Client: The target is a pentapeptide repeat-containing protein from Streptomyces, with this sequence: MLSESGHAVAGVRAKGPVIFSRCSLREATFTGTDLGGGLFADCDLRLTEFGAGGYRDLDLRGNDLSQVRGVGALQRVIVDRSQTLQLAEALAAELELTYGEDPDSA
The starting minibinder, which is the first current lead, is: SEKFNPAYNFGGKVGHLNIAVSKDDLDDVLKRLEELRGRFKMDVEVEGDGNIYFIDIRASKEGVAFIRRQIRENPEEFFSNDAFAYEEEEEEEQ

This is the structural model for those sequences.
């Protein structure tokens, strides 16, 4: 059960690829979805979670990926090289890393 | 010899594409798709929950490929201009 008011997008069975344009997907969850071959264009992906699903050839270029969740699920997606740093930031936040050179965050 | 052009000769012929848009963009996208009916036959169905609307497009594989390319390369032209188009016009008007 993934349909919640305004947040769940998972479970939509689309025939063919899905293109999301200018969608507010903040805090949305994708699980059980095949997004392969699709595209996110100008979407708000802050705290968007990518769960188990198909993502082959999903085009994420042009979006801010620094706050997505589920980075490990995004296998074989298409990104700009600059977005690699964004994905690293997202993964670091998801893992709640402690940085050794900043011992006092309080 | 026969002219083989992948853009024009698809066996099977039918492609599927889905566009998810916000409530605010729905009418503009549907109007853009209606303009494209003069170039490509397509069936369009809309389903939504008041927040996100899914536009299910069935057309020839060539028509689907054209729509995908327009969205990927020229999103502002396809989805109607937004606030960013105003910045472009303000910068150069000569």
């Amino acid at each position: 059960m993934l349909s919640e008011s305004g947040h769940a997008v998972a479970g939509v069975r689309a025939k063919g690829p899905v293109i999301f344009s200018r969608c507010s997907l903040r805090e949305a969850t994708f699980t059980g979805t095949d997004l392969g071959g699709g595209l996110f264009a100008d979407c708000d992906l802050r705290l968007t979670e990518f769960g188990a699903g198909g993502y082959r050839d999903l085009d994420l270029r042009g979006n801010d990926l620094s706050q997505v969740r589920g980075v490990g699920a995004l296998q074989r997606v298409i990104v700009d090289r600059s977005q690699t740093l964004q994905l690293a930031e997202a993964l670091a936040a998801e893992l709640e890393l402690t940085y050794g050179e900043d011992p006092d965050s309080a | 010899s026969e002219k083989f052009n992948p853009a024009y000769n698809f066996g099977g012929k039918v492609g599927h594409l889905n566009i998810a848009v916000s409530k605010d963009d729905l009418d503009d996208v549907l109007k853009r798709l209606e303009e494209l009916r003069g170039r490509f036959k397509m069936d369009v169905e809309v389903e939504g929950d008041g927040n996100i609307y899914f536009i299910d497009i069935r057309a020839s594989k060539e028509g689907v490929a054209f729509i995908r390319r327009q969205i990927r390369e020229n999103p502002e032209e396809f989805f109607s201009n937004d606030a960013f188009a105003y910045e472009e016009e303000e910068e150069e008007e000569q």
Every structure and binding effect discussed here is a computational prediction, not a measurement. The first candidate carries D25E and D82N. What happens?

Consultant: It comes out far behind the current lead in the prediction, so neither edit is kept. D25, in the binder's first helix, packs on target R22 and forms a salt bridge with it. D82, in helix 4, has no steady target contact. With both edits, the model no longer settles on a way of docking. Glutamate keeps the negative charge but is longer, which may suit this spot less well; the pairing with D82N leaves that open.

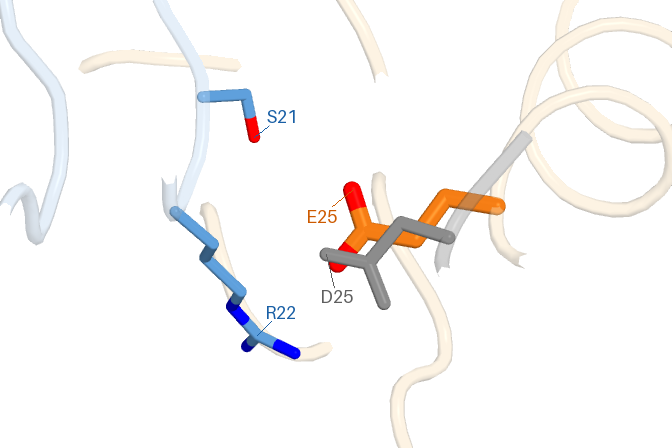
Close-up of D25E, with the old side chain in gray, the new one in orange and target residues S21 and R22 in blue. The close-ups each come from a single predicted structure, whose polar contacts are dashed; some don't hold up in repeat predictions, and the text doesn't count them.

Client: Next, on the unchanged lead, L17P and V21Y, both in the binder's first strand.

Consultant: This pair is predicted to destabilize the complex severely, and the lead stands. L17 packs on target I19, a greasy contact between two aliphatic side chains, while V21 only grazes target S21 and C23. The candidate has no dependable predicted pose. A likely reason is that proline, which lacks a backbone NH, disrupts the strand, though V21Y could contribute too.

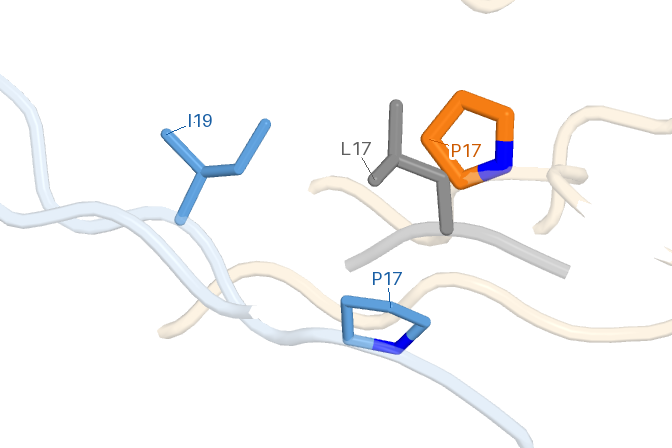
Close-up of L17P, with target residues P17 and I19.

Client: What about V21S with N51D? That makes one strand position polar and puts a negative charge in a loop.

Consultant: Predicted affinity is lower, and the lead is unchanged. S21 on the binder touches target S21 and C23 as lightly as V21 did. N51 has no steady contact in the lead, whereas D51 sits near target E4. Two negative charges close together probably repel. Elsewhere, F54 stops packing on target V18 and F20, while R68 gains a hydrogen bond to the backbone of G38.

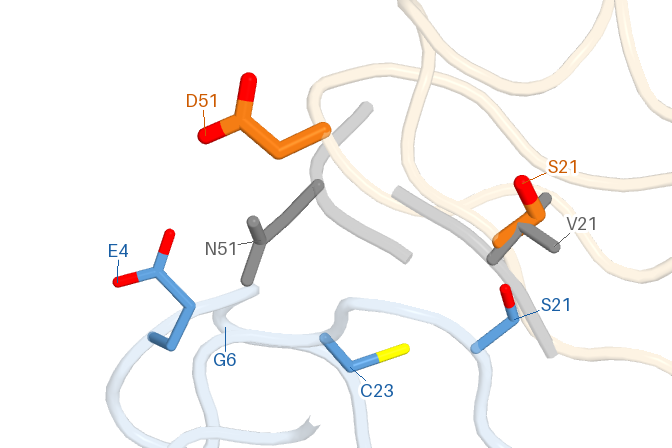
Close-up of N51D and V21S, with target residues E4, G6, S21 and C23.

Client: The next candidate combines N18F, in strand 1, with D82Y, in helix 4.

Consultant: It falls far behind in the prediction and is dropped. N18 is busy in the lead: its side chain hydrogen-bonds to the backbone of target K15, G16 and P17 and packs on A14 and V18, while its own backbone pairs with P17 and I19. D82 touches nothing steadily. No trustworthy docked arrangement emerges with the edits. Phenylalanine's side chain cannot hydrogen-bond, so it cannot replace what asparagine does here, which probably matters.

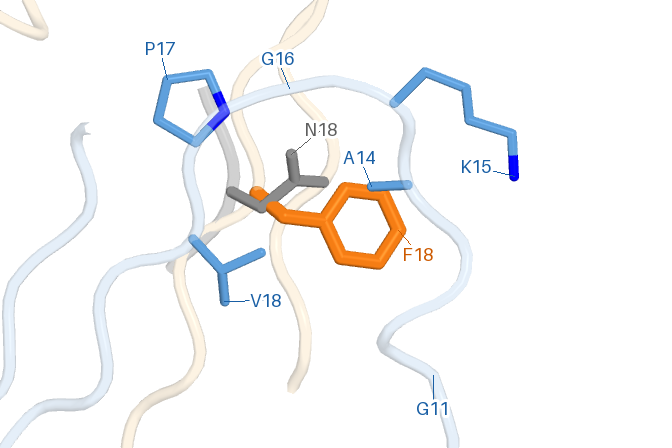
Close-up of N18F, with target residues G11, A14, K15, G16, P17 and V18.

Client: And N18E, which stays polar, together with R68A in helix 2?

Consultant: Also behind in the prediction, though by less than the worst candidates; the current lead remains. E18 keeps the backbone pairing with target P17 and I19 and the packing on V18, but loses the side-chain hydrogen bonds to the K15–P17 loop. R68 hydrogen-bonds to the backbone of target G37, and A68 merely brushes I19. The likely cost is the lost hydrogen bonding, but the two positions cannot be separated.

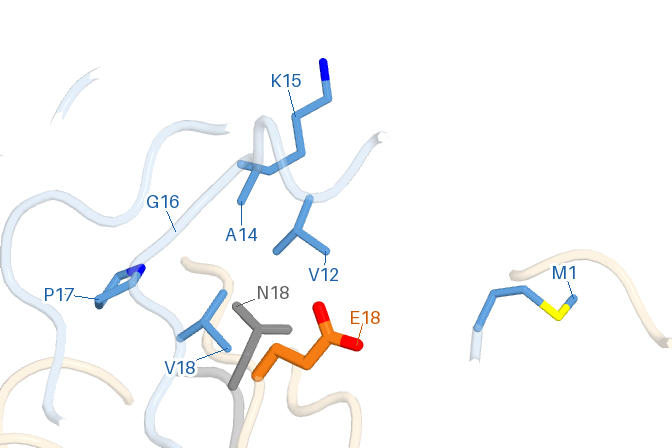
Close-up of N18E, with target residues M1, V12, A14, K15, G16, P17 and V18.

Client: Now L17R, with E47V in strand 2.

Consultant: The complex is predicted to be much less stable, and neither edit is carried forward. L17's packing on target I19 disappears, and R17 finds no steady partner. Position 47 has none before or after. N18 also loses its hydrogen bond to the K15 backbone and F54 its packing on F20, though F79 now packs on R22. A charged side chain is probably a poor replacement for leucine beside isoleucine.

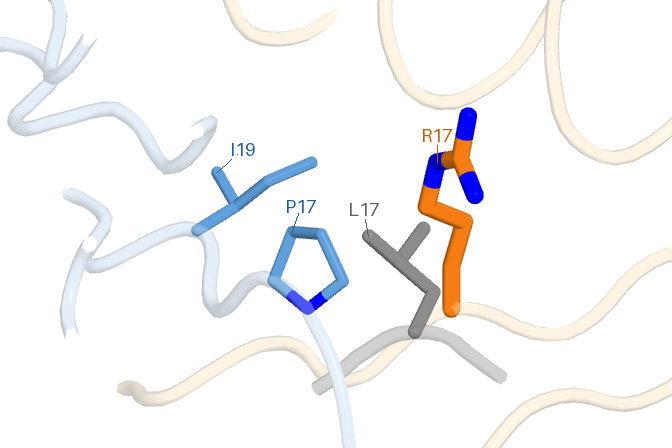
Close-up of L17R, with target residues P17 and I19.

Client: Next, A20V in strand 1 and R72I in helix 2.

Consultant: This candidate comes out ahead in the prediction and becomes the current lead, so both edits are carried forward. V20 keeps A20's backbone pairing with target I19 and S21 and its packing on F20, and adds packing on C23. R72 had been close to target R61, two positive charges together; I72 removes that clash of charge and lightly touches L39. Either change could help, and the prediction does not say which does. The gain comes even though F54 loses its packing on V18 and F20.

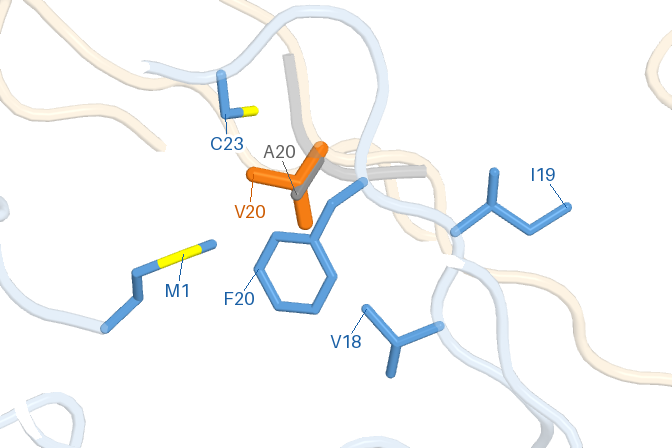
Close-up of A20V, with target residues M1, V18, I19, F20 and C23.

Client: From that new lead, what does V20I with R68V do?

Consultant: Predicted affinity is far lower, so V20 and R68 stay. V20 packs on target F20 and C23, and R68 hydrogen-bonds to the G37 backbone. The model gives no reliable placement for the edited pair. Valine cannot make arginine's hydrogen bond, which may be part of the loss; whether the slightly larger isoleucine also hurts is unresolved.

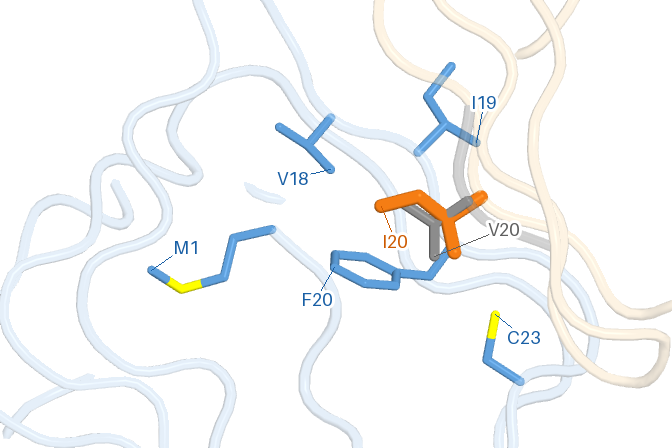
Close-up of V20I, with target residues M1, V18, I19, F20 and C23.

Client: H16S in strand 1, with F54E in strand 3?

Consultant: It is predicted to destabilize the complex strongly, and the lead holds. H16 packs on target K15, and F54 in this lead packs on A14. Once both are replaced, the predicted pose cannot be relied on. Serine is small and glutamate is charged, so both probably give up packing.

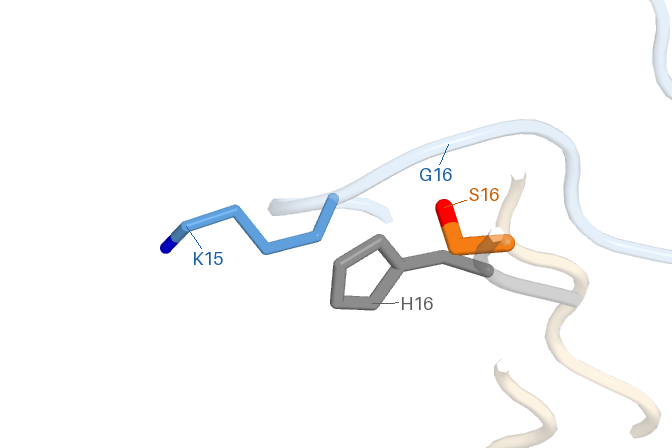
Close-up of H16S, with target residues K15 and G16.

Client: Then a milder change at that position, F54V, alongside N51H in the loop.

Consultant: It still lands far behind in the prediction, and the lead is kept. V54 loses the packing on target A14 and only skims L2. N51, which hydrogen-bonds to target E4 in this lead, becomes H51 with no steady contact. I52 picks up packing on L2, evidently not enough to compensate. Valine's smaller side chain probably reaches less of the surface, but the lost hydrogen bond is a second candidate cause.

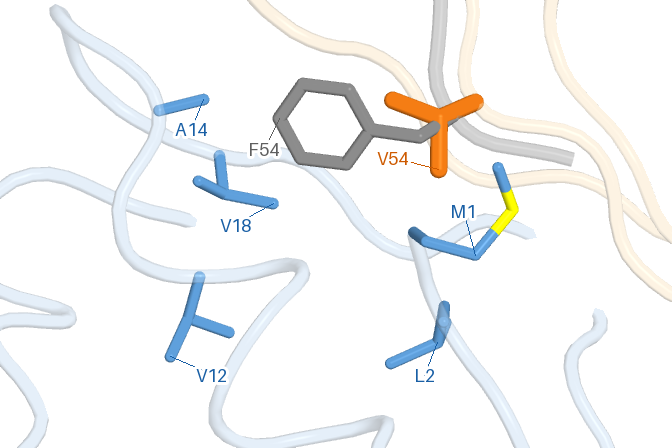
Close-up of F54V, with target residues M1, L2, V12, A14 and V18.

Client: Back to position 18: N18W, with F84Y in helix 4.

Consultant: Predicted affinity drops sharply, and asparagine stays. N18's side chain still holds the backbone of target K15, G16 and P17 in the lead, whereas F84 has no steady contact. The edited complex has no pose worth interpreting. Tryptophan is much bulkier than asparagine, so it probably cannot take over the same close role beside the loop.

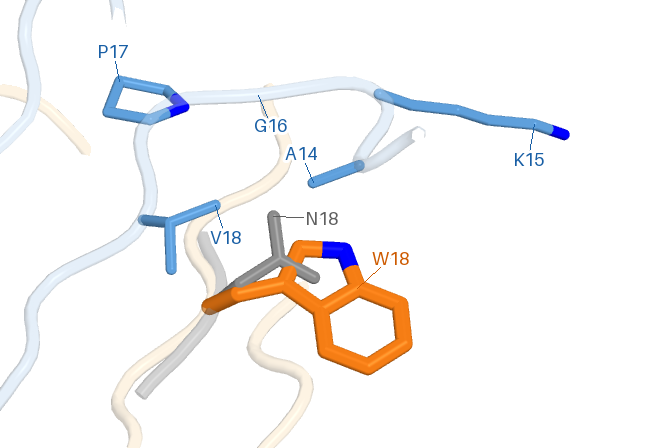
Close-up of N18W, with target residues A14, K15, G16, P17 and V18.

Client: D25E again, now on the current lead and paired with N81Y?

Consultant: Far behind once more in the prediction, and not adopted. This time the pose is clear: E25 keeps the salt bridge with target R22, Y81 lightly touches R22 where N81 touched nothing, and I52 gains packing on L2. These contacts do not explain the size of the drop.

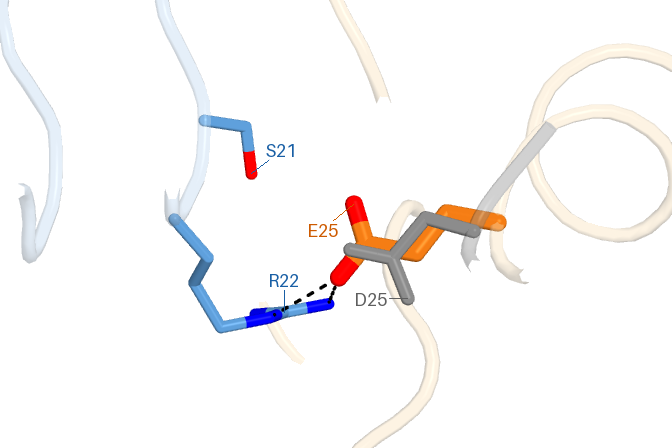
Close-up of D25E, with target residues S21 and R22.

Client: What of two helix 4 edits, Y86H and E89L?

Consultant: The pair is predicted to destabilize the complex, and the lead does not change. Neither position has a steady target contact before or after, so the interface offers no explanation.

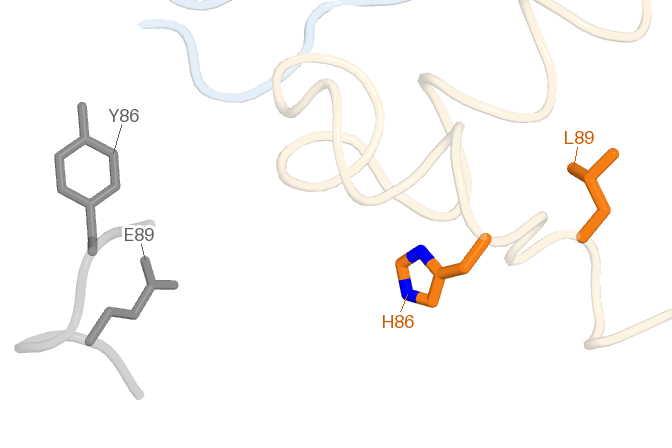
Close-up of Y86H and E89L, with the old binder laid onto the new pose and no target residue close enough to be drawn.

Client: And F79Y in helix 3, with N81I in the neighboring loop?

Consultant: It trails the lead by a wide margin in the prediction, so both edits are set aside. F79 packs on target S21; Y79 only grazes S21 and R22. I81 gains a faint touch on R22. The added hydroxyl makes the ring more polar, which may disturb its packing, although N81I could share the blame.

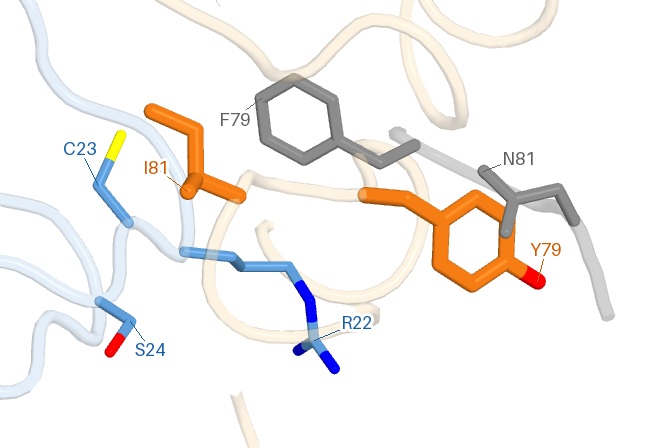
Close-up of F79Y and N81I, with the old binder laid onto the new pose and target residues R22, C23 and S24.

Client: Two tryptophans next: D25W and F54W.

Consultant: Predicted affinity is lower, and the current lead survives. W25 packs on target R22 but gives up D25's salt bridge. W54 packs on V18 and F20 instead of A14. V21 gains packing on S21, and S22 gains hydrogen bonds to the backbone of R22 and S24, but R68 loses its bond to the G37 backbone. The new contacts apparently do not make up for the lost polar ones, the charge pair among them.

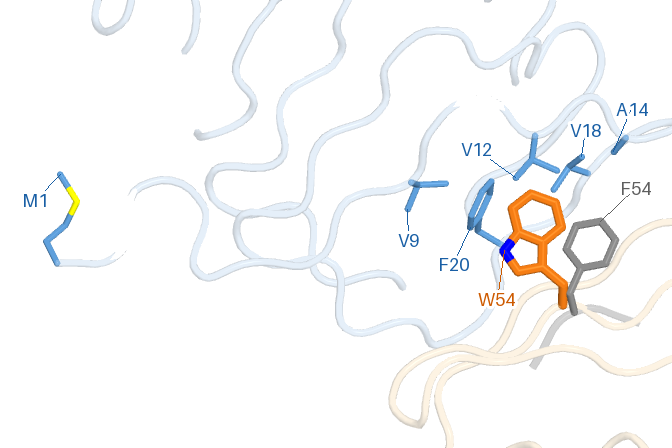
Close-up of F54W, with target residues M1, V9, V12, A14, V18 and F20.

Client: Now K13N, in a loop, and H16Y, at the start of strand 1.

Consultant: This one is predicted to stabilize the complex and takes over as the current lead, with both edits carried forward. Position 13 has no steady target contact either way. Y16 packs on target K15, as H16 did. Tyrosine's larger aromatic ring may cover more of the lysine side chain, though a contribution from K13N cannot be excluded.

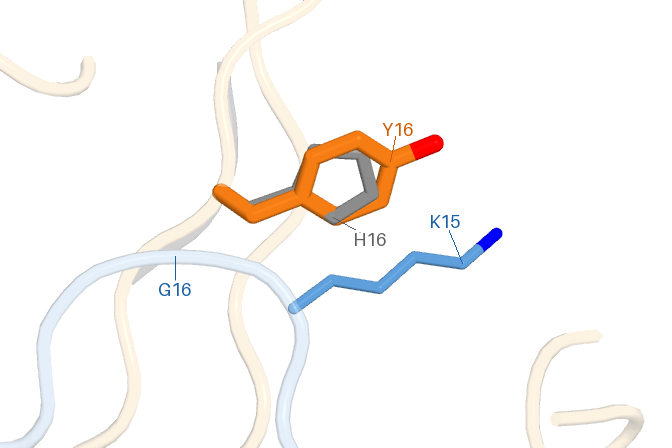
Close-up of H16Y, with target residues K15 and G16.

Client: On this lead, V20A restores the original alanine, and F79M comes with it. Where does that land?

Consultant: Roughly level in the prediction, so the lead is retained. A20 keeps the backbone pairing with target I19 and S21 and the packing on F20, but loses C23. M79 packs on R22 instead of S21, and F54 gains packing on V18 and F20. Gains and losses may simply offset each other. It also leaves unsettled how much valine at position 20 contributes by itself.

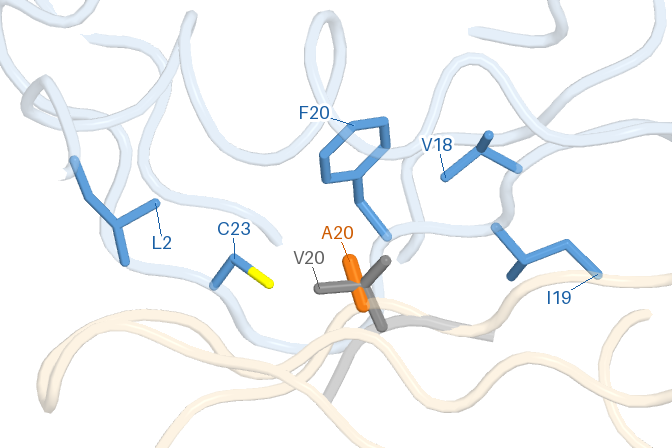
Close-up of V20A, with target residues L2, V18, I19, F20 and C23.

Client: And Y16K with F54S?

Consultant: The prediction puts it far behind, and the lead stays. Y16's packing on target K15 shrinks to light touches on K15, G16 and P17, and F54's packing on A10 gives way to a faint touch on G11. N18 also loses its side-chain hydrogen bonds to the K15, G16 and P17 backbone. A lysine facing target K15 sets two positive charges against each other, a probable part of the cost.

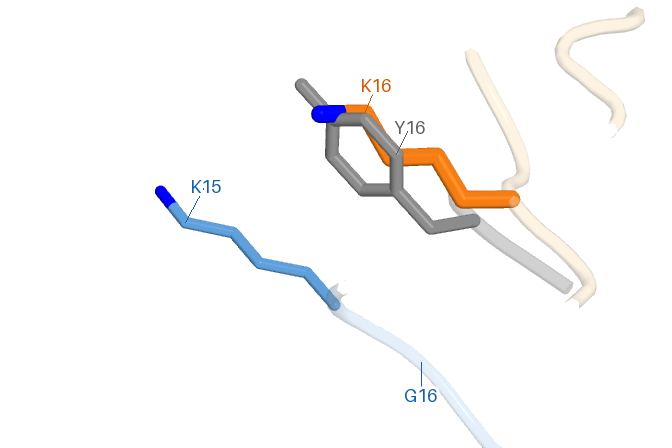
Close-up of Y16K, with target residues K15 and G16.

Client: So which design stands at the end, and what does this target want from a binder?

Consultant: The best design is the start plus K13N, H16Y, A20V and R72I, predicted to bind far more strongly than the start: SEKFNPAYNFGGNVGYLNIVVSKDDLDDVLKRLEELRGRFKMDVEVEGDGNIYFIDIRASKEGVAFIRRQIIENPEEFFSNDAFAYEEEEEEEQ

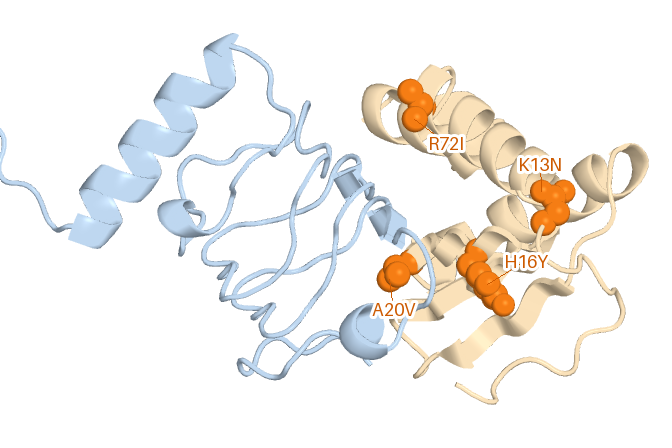
The whole final complex, with the target in pale blue, the binder in pale orange and the side chains that differ from the start as orange spheres.

Consultant: The predictions favor a first strand laid along target residues 15 to 23. Position 16 suits an aromatic side chain over K15; serine and lysine there both sit in candidates that fall far behind. Position 17 favors a greasy leucine against I19, not proline or arginine. Position 18 favors asparagine, whose side chain holds the K15–P17 backbone; phenylalanine, tryptophan and glutamate all come out behind. Position 20 wants something small and greasy: valine is in the final design, alanine may do about as well, and isoleucine is doubtful.

Around that strand, aspartate at 25 pairs with R22, and neither glutamate nor tryptophan improves on it in the prediction. Phenylalanine at 54 outlasts glutamate, valine, tryptophan and serine, and arginine at 68 is worth keeping for its bond to the G37 backbone. At 79, phenylalanine looks preferable to tyrosine, while methionine may be tolerated. Avoid placing positive charge near K15 or R61, or negative charge near E4. Nearly all of this carries one caution: the edits came in pairs, so these are leanings for single positions, not isolated effects.